# Reading antibody mutations against a MerR family regulator

The target is a MerR family transcriptional regulator from an Actinomycetes bacterium, possibly a single domain: MIENHIRTLLDAPEAGEGAPTLAHIEEMLTAGYARAMAIEGEQWRLQRRIVDIALRLADEYNELQARELRKLARELRAVEEDLVGIRALIRSLRARANEARAA

The starting binder is an antibody Fv: VH: QVQLVQSGGEVKKPGASVKVSCKASGYNITIYFTSWVRQAPGQGLEWMGWIFKGFNRTKYAQKVQGRVSMTIDTHTSTANMELRSLRSDDTAVYYCAKDDDYDGSPNPPGGIDVWGQGTTVTVSS VL: DVVMTQSPLSLPVTLGQPASISCRSSQSLLDSNGDNNLSWFQQRPGQSPRRLIYKVSNRASGVPDRFSGSGSGTDFTLKISRVEAEDVGVYYCMQGTHEPFTFGGGTKVEIK

This is the structural model for those sequences.
Amino acid sequence: MIENHIRTLLDAPEAGEGAPTLAHIEEMLTAGYARAMAIEGEQWRLQRRIVDIALRLADEYNELQARELRKLARELRAVEEDLVGIRALIRSLRARANEARAA
Amino acid sequence: QVQLVQSGGEVKKPGASVKVSCKASGYNITIYFTSWVRQAPGQGLEWMGWIFKGFNRTKYAQKVQGRVSMTIDTHTSTANMELRSLRSDDTAVYYCAKDDDYDGSPNPPGGIDVWGQGTTVTVSS
Amino acid sequence: DVVMTQSPLSLPVTLGQPASISCRSSQSLLDSNGDNNLSWFQQRPGQSPRRLIYKVSNRASGVPDRFSGSGSGTDFTLKISRVEAEDVGVYYCMQGTHEPFTFGGGTKVEIK
């Protein structure tokens, strides 16, 4: 959701009528940072759970836990892709803010 | 446009504390990292730490850990650095600086951009 | 800590001639984004530092095109194609990949 709002802002003209204000760009930066932090929290939760299940499997094999580990690994990969995506958008917003300050 | 204006120089005795202020204009200080760097007379530059108000995060260099506090006053757009238990080897020019390269990662990539004019702190007995 | 080693420590130059400053890091400066976080700063006598180059080769706004940066991994170079009188000062490299962020020892550029 917030990623699409950022993309819409970045598609707007760099200058002149229709260009986003510096205040608006900085509001989107605040939202982008909050989104990145939320995704990082999910990543950390998944990593901890993966480690926990892996340690239990090292003590005693369990087919249900092995399947859960595979599912969590897929979820972690998806979260890592989202994190790369939001960070790229944040970099673009920062560049846009710098351009707005220079204008 | 982007500007960092620091407080005036100070002379202190060993064991005292100093507070250096850094007023930011032309950008929102709460969503950029502010770094502190010092330079002893005739020496190179030494990074002291950074503060990011948006997530209430700070990081201090090990050499000053336990003696330094960094804060941001959002009402006045001012970064503050306090260094306690001063020693003669804390004599330096202290700089604040704005980060330019933060992308939402847990640590900034070290993109120091705009520097303040510096504040001379002299510690002498 | 990542050690940043600059050479030479002192660089006397003739006006209009090229100058080259080397910076070596004790570890690779390549980050997870594929960028080498290496910056160059100029400190003129009595002034605060000024950013010249970021991420190895990008000139900061307002920096003349006679300044250029190159390198990768652990070896980096700042070049001044034709030294002018205003280029006198101390030049520092800085790595921003590994905390604590560290600076080179500086290279003093002066006119012969």
């Amino acid at each position: 959701m917030i990623e699409n709002h950022i993309r819409t802002l970045l598609d707007a003209p760099e200058a002149g009528e229709g260009a986003p204000t510096l205040a608006h760009i900085e509001e989107m930066l605040t939202a982008g940072y909050a989104r990145a932090m939320a995704i990082e929290g999910e990543q950390w939760r998944l990593q901890r759970r993966i480690v926990d299940i892996a340690l239990r499997l090292a003590d005693e094999y369990n087919e249900l836990q092995a399947r859960e580990l595979r599912k969590l690994a897929r979820e972690l990969r998806a979260v890592e892709e989202d994190l790369v995506g939001i960070r790229a958008l944040i970099r673009s917003l920062r560049a846009r803010a710098n351009e707005a300050r220079a204008a | 446009q982007v500007q960092l204006v620091q407080s005036g120089g100070e002379v202190k005795k060993p064991g005292a504390s100093v507070k250096v202020s850094c007023k930011a204009s032309g950008y929102n200080i709460t969503i950029y990292f502010t770094s502190w760097v010092r330079q002893a007379p005739g020496q190179g530059l030494e990074w002291m730490g950074w503060i990011f108000k948006g997530f209430n995060r700070t990081k201090y260099a090990q050499k000053v850990q336990g003696r330094v506090s960094m804060t941001i006053d959002t009402h006045t757009s001012t970064a503050n650095m306090e260094l306690r238990s001063l020693r003669s080897d804390d004599t330096a020019v202290y700089y604040c600086a704005k980060d330019d390269d933060y992308d939402g990662s847990p640590n900034p990539p070290g993109g120091i951009d705009v520097w303040g004019q510096g504040t001379t702190v002299t510690v002498s007995s | 800590d990542v050690v940043m080693t600059q050479s030479p420590l002192s660089l006397p130059v003739t006006l209009g001639q090229p100058a080259s400053i080397s910076c070596r890091s004790s570890q690779s400066l390549l980050d997870s984004n594929g960028d080498n976080n290496l910056s160059w700063f100029q400190q003129r006598p009595g002034q605060s530092p000024r950013r010249l180059i970021y991420k190895v080769s990008n000139r900061a706004s307002g920096v003349p095109d006679r300044f250029s940066g190159s390198g990768s991994g652990t070896d980096f170079t700042l070049k001044i194609s034709r030294v002018e009188a205003e280029d006198v000062g101390v030049y520092y490299c800085m790595q921003g990949t590994h905390e604590p962020f560290t600076f080179g020892g500086g290279t003093k550029v002066e006119i012969k």

The site of interest is helical. It offers nonpolar surface at Leu29, Tyr33, Ala36, Met37 and Ile90, negative charge at Glu26 and Glu40, and positive charge at Arg87, Arg91 and Arg94.

Binder residues are marked HC (heavy chain) or LC (light chain), and unmarked residues belong to the target. Numbering runs sequentially along each chain, following no antibody scheme. All structures here are computed, so every effect on binding is a prediction, not a measurement.

## HC G104D and S105R

The starting design has no reliable pose, so HC Gly104 and HC Ser105 in CDR-H3 have no known partners. What happens when they become aspartate and arginine?

Result: The candidate ranks lower than the start, which is kept. Its placement is still uncertain, leaving no contacts to explain the drop.

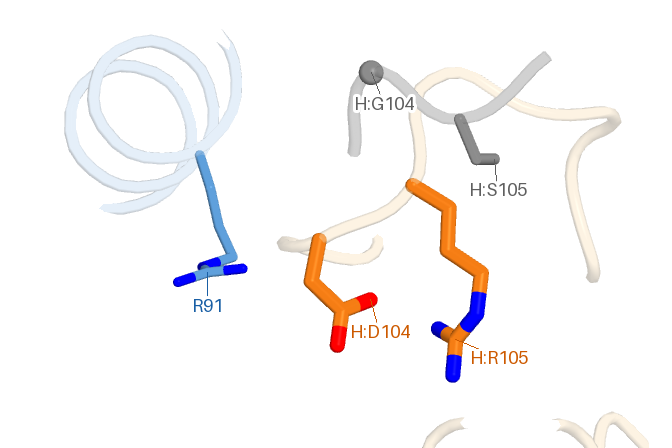
HC G104D and S105R near target Arg91, with the old binder laid onto the new pose (old side chains gray, new ones orange, target residues blue). Each close-up shows one of several predicted models, with close polar atoms joined by dashes; the description keeps to bonds found in a majority of the models.

## HC I31L and R57K

HC Ile31 in CDR-H1 and HC Arg57 in CDR-H2 also lack defined contacts. How do two conservative mutations fare?

Result: Predicted affinity rises, making this the best design so far. A credible pose appears, with HC Leu31 against Glu26, Thr30 and Tyr33 and its backbone hydrogen-bonded to Tyr33 and Arg94. HC Lys57 has no consistent partner. Leucine's shape may be responsible, but the mutations are not tested separately.

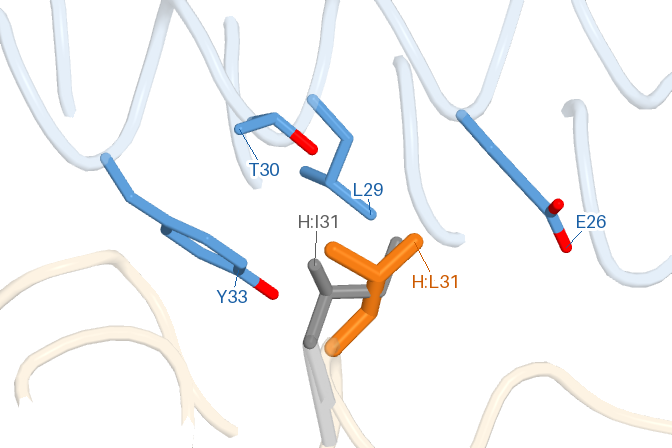
HC I31L beside target Glu26, Leu29, Thr30 and Tyr33.

## HC L31F

HC Leu31 rests against Glu26, Thr30 and Tyr33. What does an aromatic ring do here?

Result: Predicted affinity falls sharply, so leucine stays. The binder no longer has a dependable pose, perhaps because the rigid ring is too bulky for this patch.

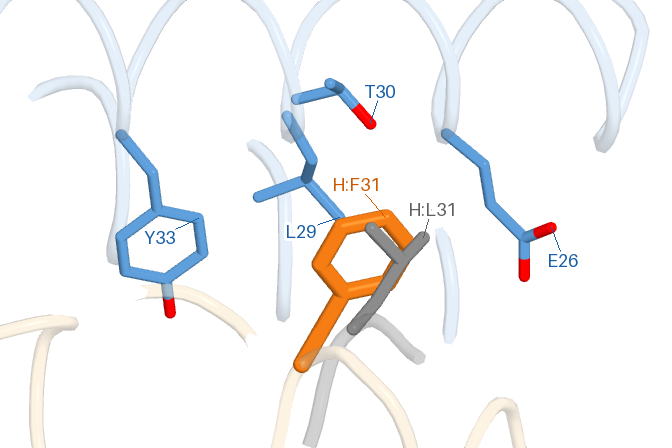
HC L31F with target Glu26, Leu29, Thr30 and Tyr33.

## HC L31V and LC N33L

This candidate shortens the same HC Leu31 to valine and puts leucine at LC Asn33, a CDR-L1 residue that grazes Arg91. How does it compare?

Result: It is a poorer predicted binder and is set aside. Its pose is unresolved. Valine may not reach the surface that leucine covers, although the LC mutation could also be at fault.

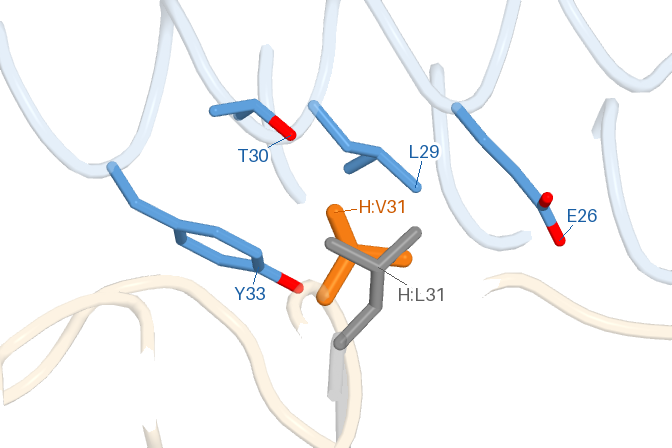
HC L31V near target Glu26, Leu29, Thr30 and Tyr33.

## HC G104A and P106I

HC Gly104 lightly brushes Tyr33, Ala36, Glu40, Arg87 and Ile90, while HC Pro106 leans on Glu40. What follows from adding nonpolar bulk at both?

Result: The candidate ranks lower and is dropped. No clear pose remains. Glycine permits unusual backbone angles and proline restricts them, so replacing both may reshape CDR-H3.

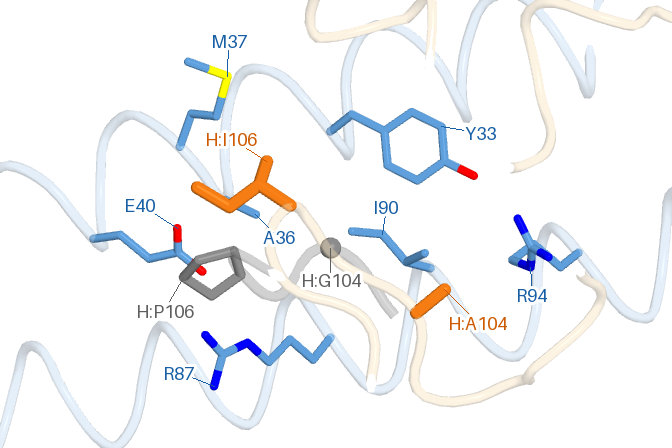
HC G104A and P106I laid onto the earlier design's pose, near target Tyr33, Glu40, Arg87 and Ile90.

## HC Y32Q and F55M

HC Tyr32 in CDR-H1 lies against Arg94 and Arg101, hydrogen-bonding to the latter. HC Phe55 in CDR-H2 contacts Tyr33 and Met37. What if both rings give way to flexible side chains?

Result: Predicted affinity rises greatly, and both mutations are carried forward. HC Met55 touches Ala36 as well as Tyr33 and Met37, while HC Gln32 only skims the arginines. HC Lys57 gains a salt bridge to Glu40, and the backbones of HC Tyr102 and HC Gly104 hydrogen-bond to Tyr33 and Arg87, respectively.

In exchange, HC Gly26 and HC Tyr27 release Arg101, and HC Leu31 loses its backbone bond to Tyr33. The binder seems to resettle in favor of CDR-H2 and CDR-H3, though neither mutation can be credited alone.

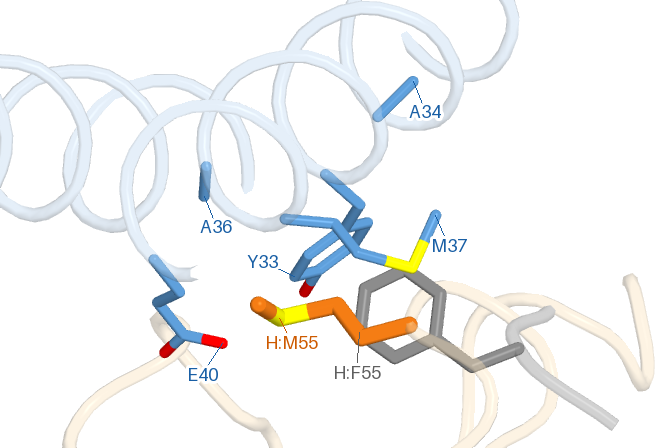
HC F55M among target Tyr33, Ala36, Met37 and Glu40.

## HC L31I and M55F

HC Leu31 now contacts Glu26, Leu29 and Tyr33, and HC Met55 covers Tyr33, Ala36 and Met37. What comes of restoring both starting residues?

Result: This is a far poorer predicted binder, and neither mutation is kept. The pose becomes uncertain. Both swaps preserve nonpolar character, which suggests that shape matters at one or both positions.

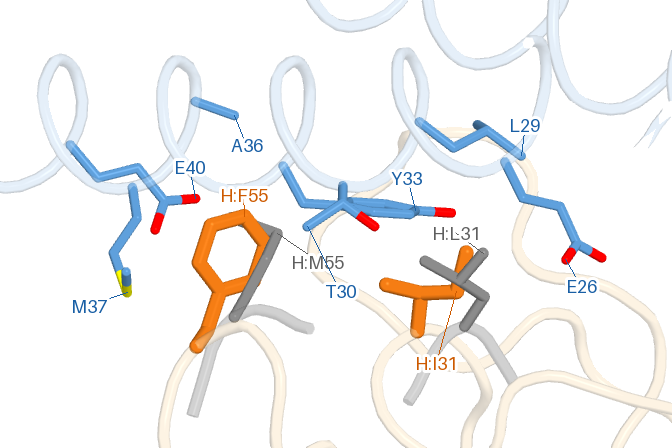
HC L31I and M55F laid onto the earlier design's pose, near target Glu26, Leu29, Tyr33 and Met37.

## HC F52Q and D103E

HC Phe52 in CDR-H2 sits against Tyr33, and HC Asp103 in CDR-H3 forms a salt bridge with Arg91. How do an amide and a longer acid perform in their places?

Result: The candidate ranks far lower and is discarded. It cannot be placed reliably. Lost aromatic packing, a mispositioned charge or both could be responsible.

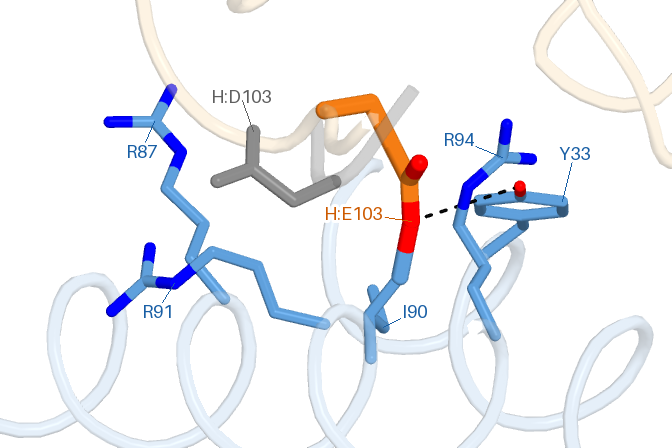
HC D103E with target Arg87, Ile90, Arg91 and Arg94.

## HC M55F and G111I

HC Met55 lies across Tyr33, Ala36 and Met37, whereas HC Gly111 in CDR-H3 has no lasting target contact. What do phenylalanine and isoleucine bring?

Result: Predicted affinity falls steeply, leaving the best design so far unchanged. The pose is again unresolved. HC M55F is a shared suspect in two large drops, but it is never isolated, and an earlier design holds a pose with HC Phe55. The isoleucine might also distort its loop.

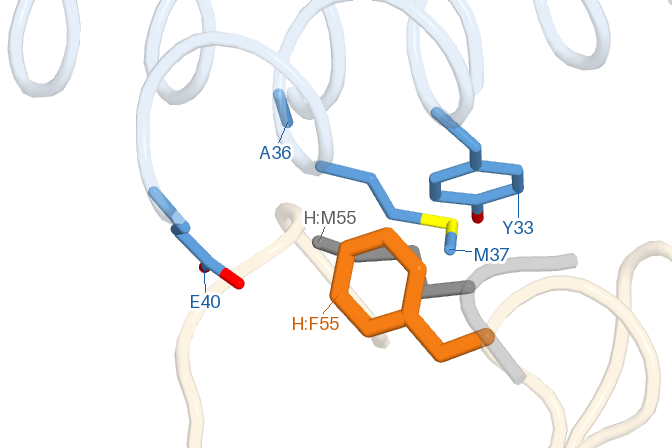
HC M55F beside target Tyr33, Ala36, Met37 and Glu40.

## HC F33L

HC Phe33 in CDR-H1 makes no consistent contact with the target. What is the effect of trimming it to leucine?

Result: The candidate is a better predicted binder and becomes the best design so far. HC Leu33 has no regular partner either, so direct contacts do not explain the gain. It may help neighboring loop residues settle.

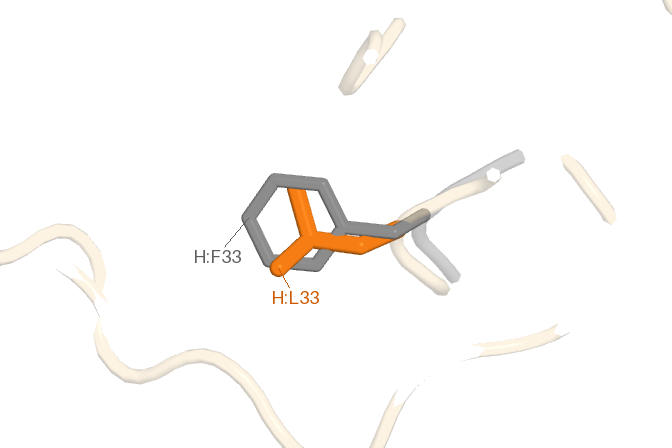
HC F33L, with no target residue close enough to draw.

## HC Q32E and G104L

HC Gln32 now hydrogen-bonds to Arg94, and the HC Gly104 backbone bonds to Arg87. How does the design respond to an acid at the first position and leucine at the second?

Result: It ranks lower, and neither mutation is retained. HC Glu32 forms salt bridges with Arg94 and Arg101, HC Leu104 meets Tyr33 and Ile90 while keeping its Arg87 bond, and the HC Tyr102 backbone bonds to Arg94. However, HC Asp101 loses its packing and salt bridge with Arg94 and its hydrogen bond to Asn98. Those losses may outweigh the additions.

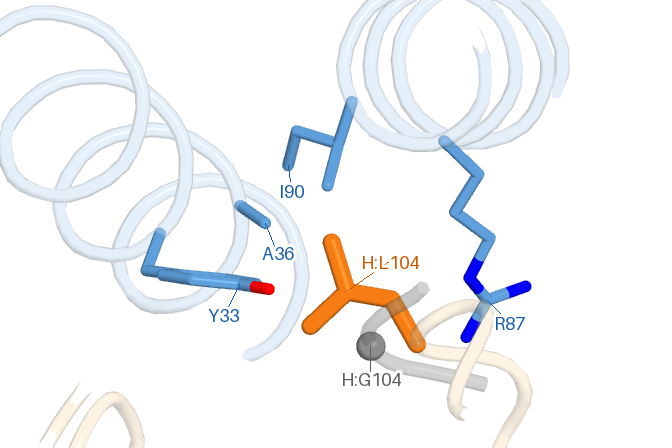
HC G104L among target Tyr33, Ala36, Arg87 and Ile90.

## HC G104S

HC Gly104 holds Arg87 through its backbone. What if a small serine goes here, with nothing else changed?

Result: Predicted affinity falls, so glycine stays. Serine keeps the Arg87 bond and touches Tyr33, and the HC Asp100 backbone bonds to Arg94. Yet HC Asp101 again lets go of Arg94 and Asn98, suggesting that even a small side chain here shifts the loop.

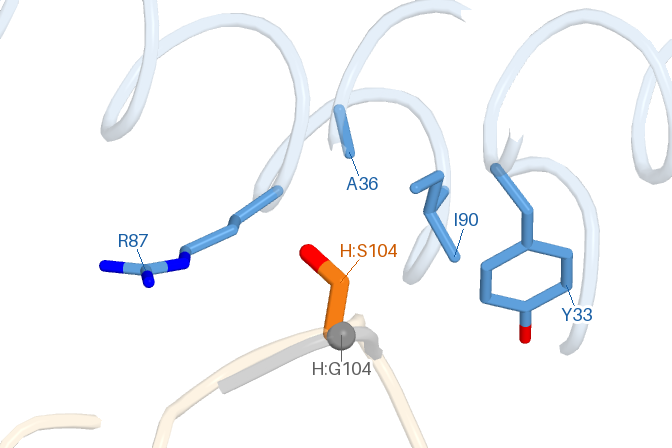
HC G104S near target Tyr33, Ala36, Arg87 and Ile90.

## HC F52T and P106A

HC Phe52 presses on Tyr33, and HC Pro106 now just reaches Arg87. Where do the smaller threonine and alanine leave the design?

Result: It ranks far lower, and both originals remain. HC Thr52 has no stable target contact, while HC Ala106 still grazes Arg87. HC Leu31 adds contacts with Thr30 and Tyr33, and HC Asp100 with Arg94, but HC Asp101 loses Arg94 and Asn98. Removing the ring from Tyr33 is a plausible cause, though a looser CDR-H3 may contribute.

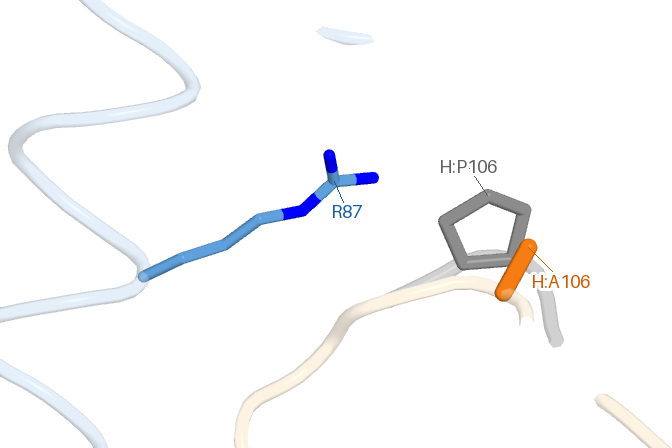
HC P106A beside target Arg87.

## HC Q32Y and M55P

HC Gln32 bonds to Arg94, and HC Met55 spans Tyr33, Ala36 and Met37. What happens with the original tyrosine at the first position and proline at the second?

Result: The candidate is a much poorer predicted binder and is not kept. HC Tyr32 regains its contacts with Arg94 and Arg101, but HC Pro55 reaches only Met37. Although HC Leu31 gains contacts, HC Asp101 parts from Arg94 and Asn98, and HC Lys98 comes close to Arg101. Reduced packing and repulsion between those positive charges may both count against it.

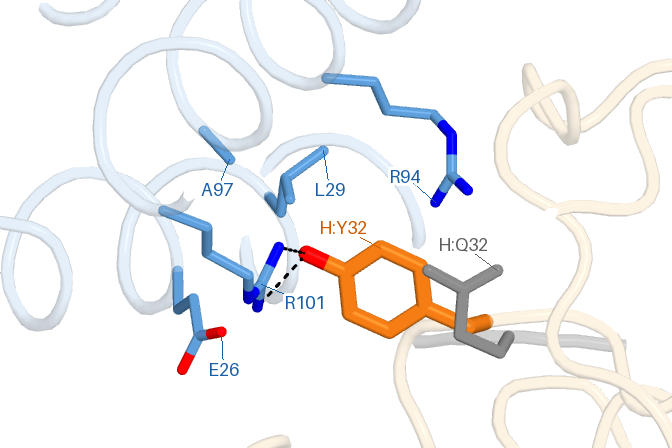
HC Q32Y with target Glu26, Leu29, Arg94 and Arg101.

## HC G54L

HC Gly54 in CDR-H2 makes only glancing contact with Tyr33 and Met37. What does a leucine do in that space?

Result: Predicted affinity falls, and glycine is retained. HC Leu54 settles against Thr30 and Tyr33, HC Ser105 meets Arg87, and the HC Asp100 backbone bonds to Arg94. Meanwhile HC Leu31 loses Leu29, and HC Asp101 loses Arg94. The added bulk probably nudges the binder away from more useful contacts.

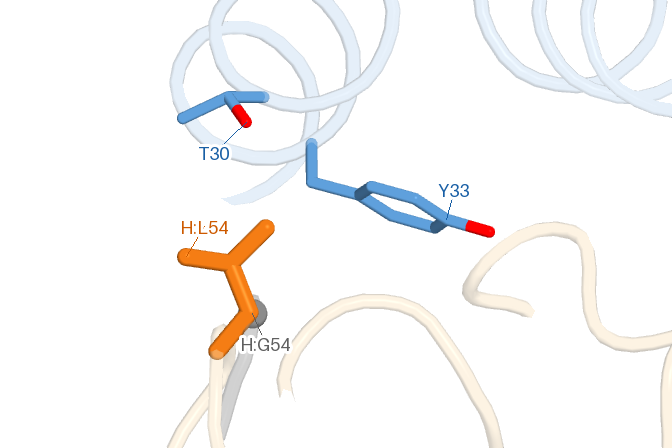
HC G54L beside target Thr30 and Tyr33.

## HC I31L, Y32Q, F33L, F55M and R57K together

The best design overall carries these five mutations, ranks far higher than the start and has a confidently modeled interface.

Its sequence is: VH: QVQLVQSGGEVKKPGASVKVSCKASGYNITLQLTSWVRQAPGQGLEWMGWIFKGMNKTKYAQKVQGRVSMTIDTHTSTANMELRSLRSDDTAVYYCAKDDDYDGSPNPPGGIDVWGQGTTVTVSS VL: DVVMTQSPLSLPVTLGQPASISCRSSQSLLDSNGDNNLSWFQQRPGQSPRRLIYKVSNRASGVPDRFSGSGSGTDFTLKISRVEAEDVGVYYCMQGTHEPFTFGGGTKVEIK

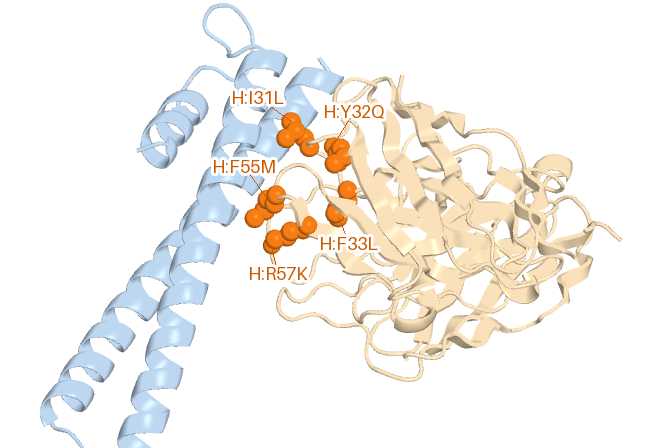
The whole final complex, with the target pale blue, the binder pale orange and side chains that differ from the start as orange spheres.

## What this target wants from a binder

Around target Tyr33, the predictions favor nonpolar side chains of particular shapes: HC Leu31 reaching Glu26 and Leu29, aromatic HC Phe52 on Tyr33 itself, and flexible HC Met55 extending to Ala36 and Met37. Just outside the contact surface, HC Leu33 is preferred to phenylalanine.

At the charged positions, the favored design supplies complementary partners. HC Asp101 pairs with Arg94 and hydrogen-bonds to Asn98, HC Asp103 pairs with Arg91, and HC Lys57 pairs with Glu40. Neutral HC Gln32 also hydrogen-bonds to Arg94. Backbone bonds link HC Leu31 to Arg94, HC Tyr102 to Tyr33 and HC Gly104 to Arg87.

The predictions argue against phenylalanine at HC position 31 and added bulk at HC Gly54 or HC Gly104. Replacing HC Phe52, HC Met55 or HC Pro106 also looks unfavorable, though that evidence comes only from paired mutations. Be wary of new contacts that displace existing ones: every candidate seen to trade away the salt bridge between HC Asp101 and target Arg94 is a poorer predicted binder.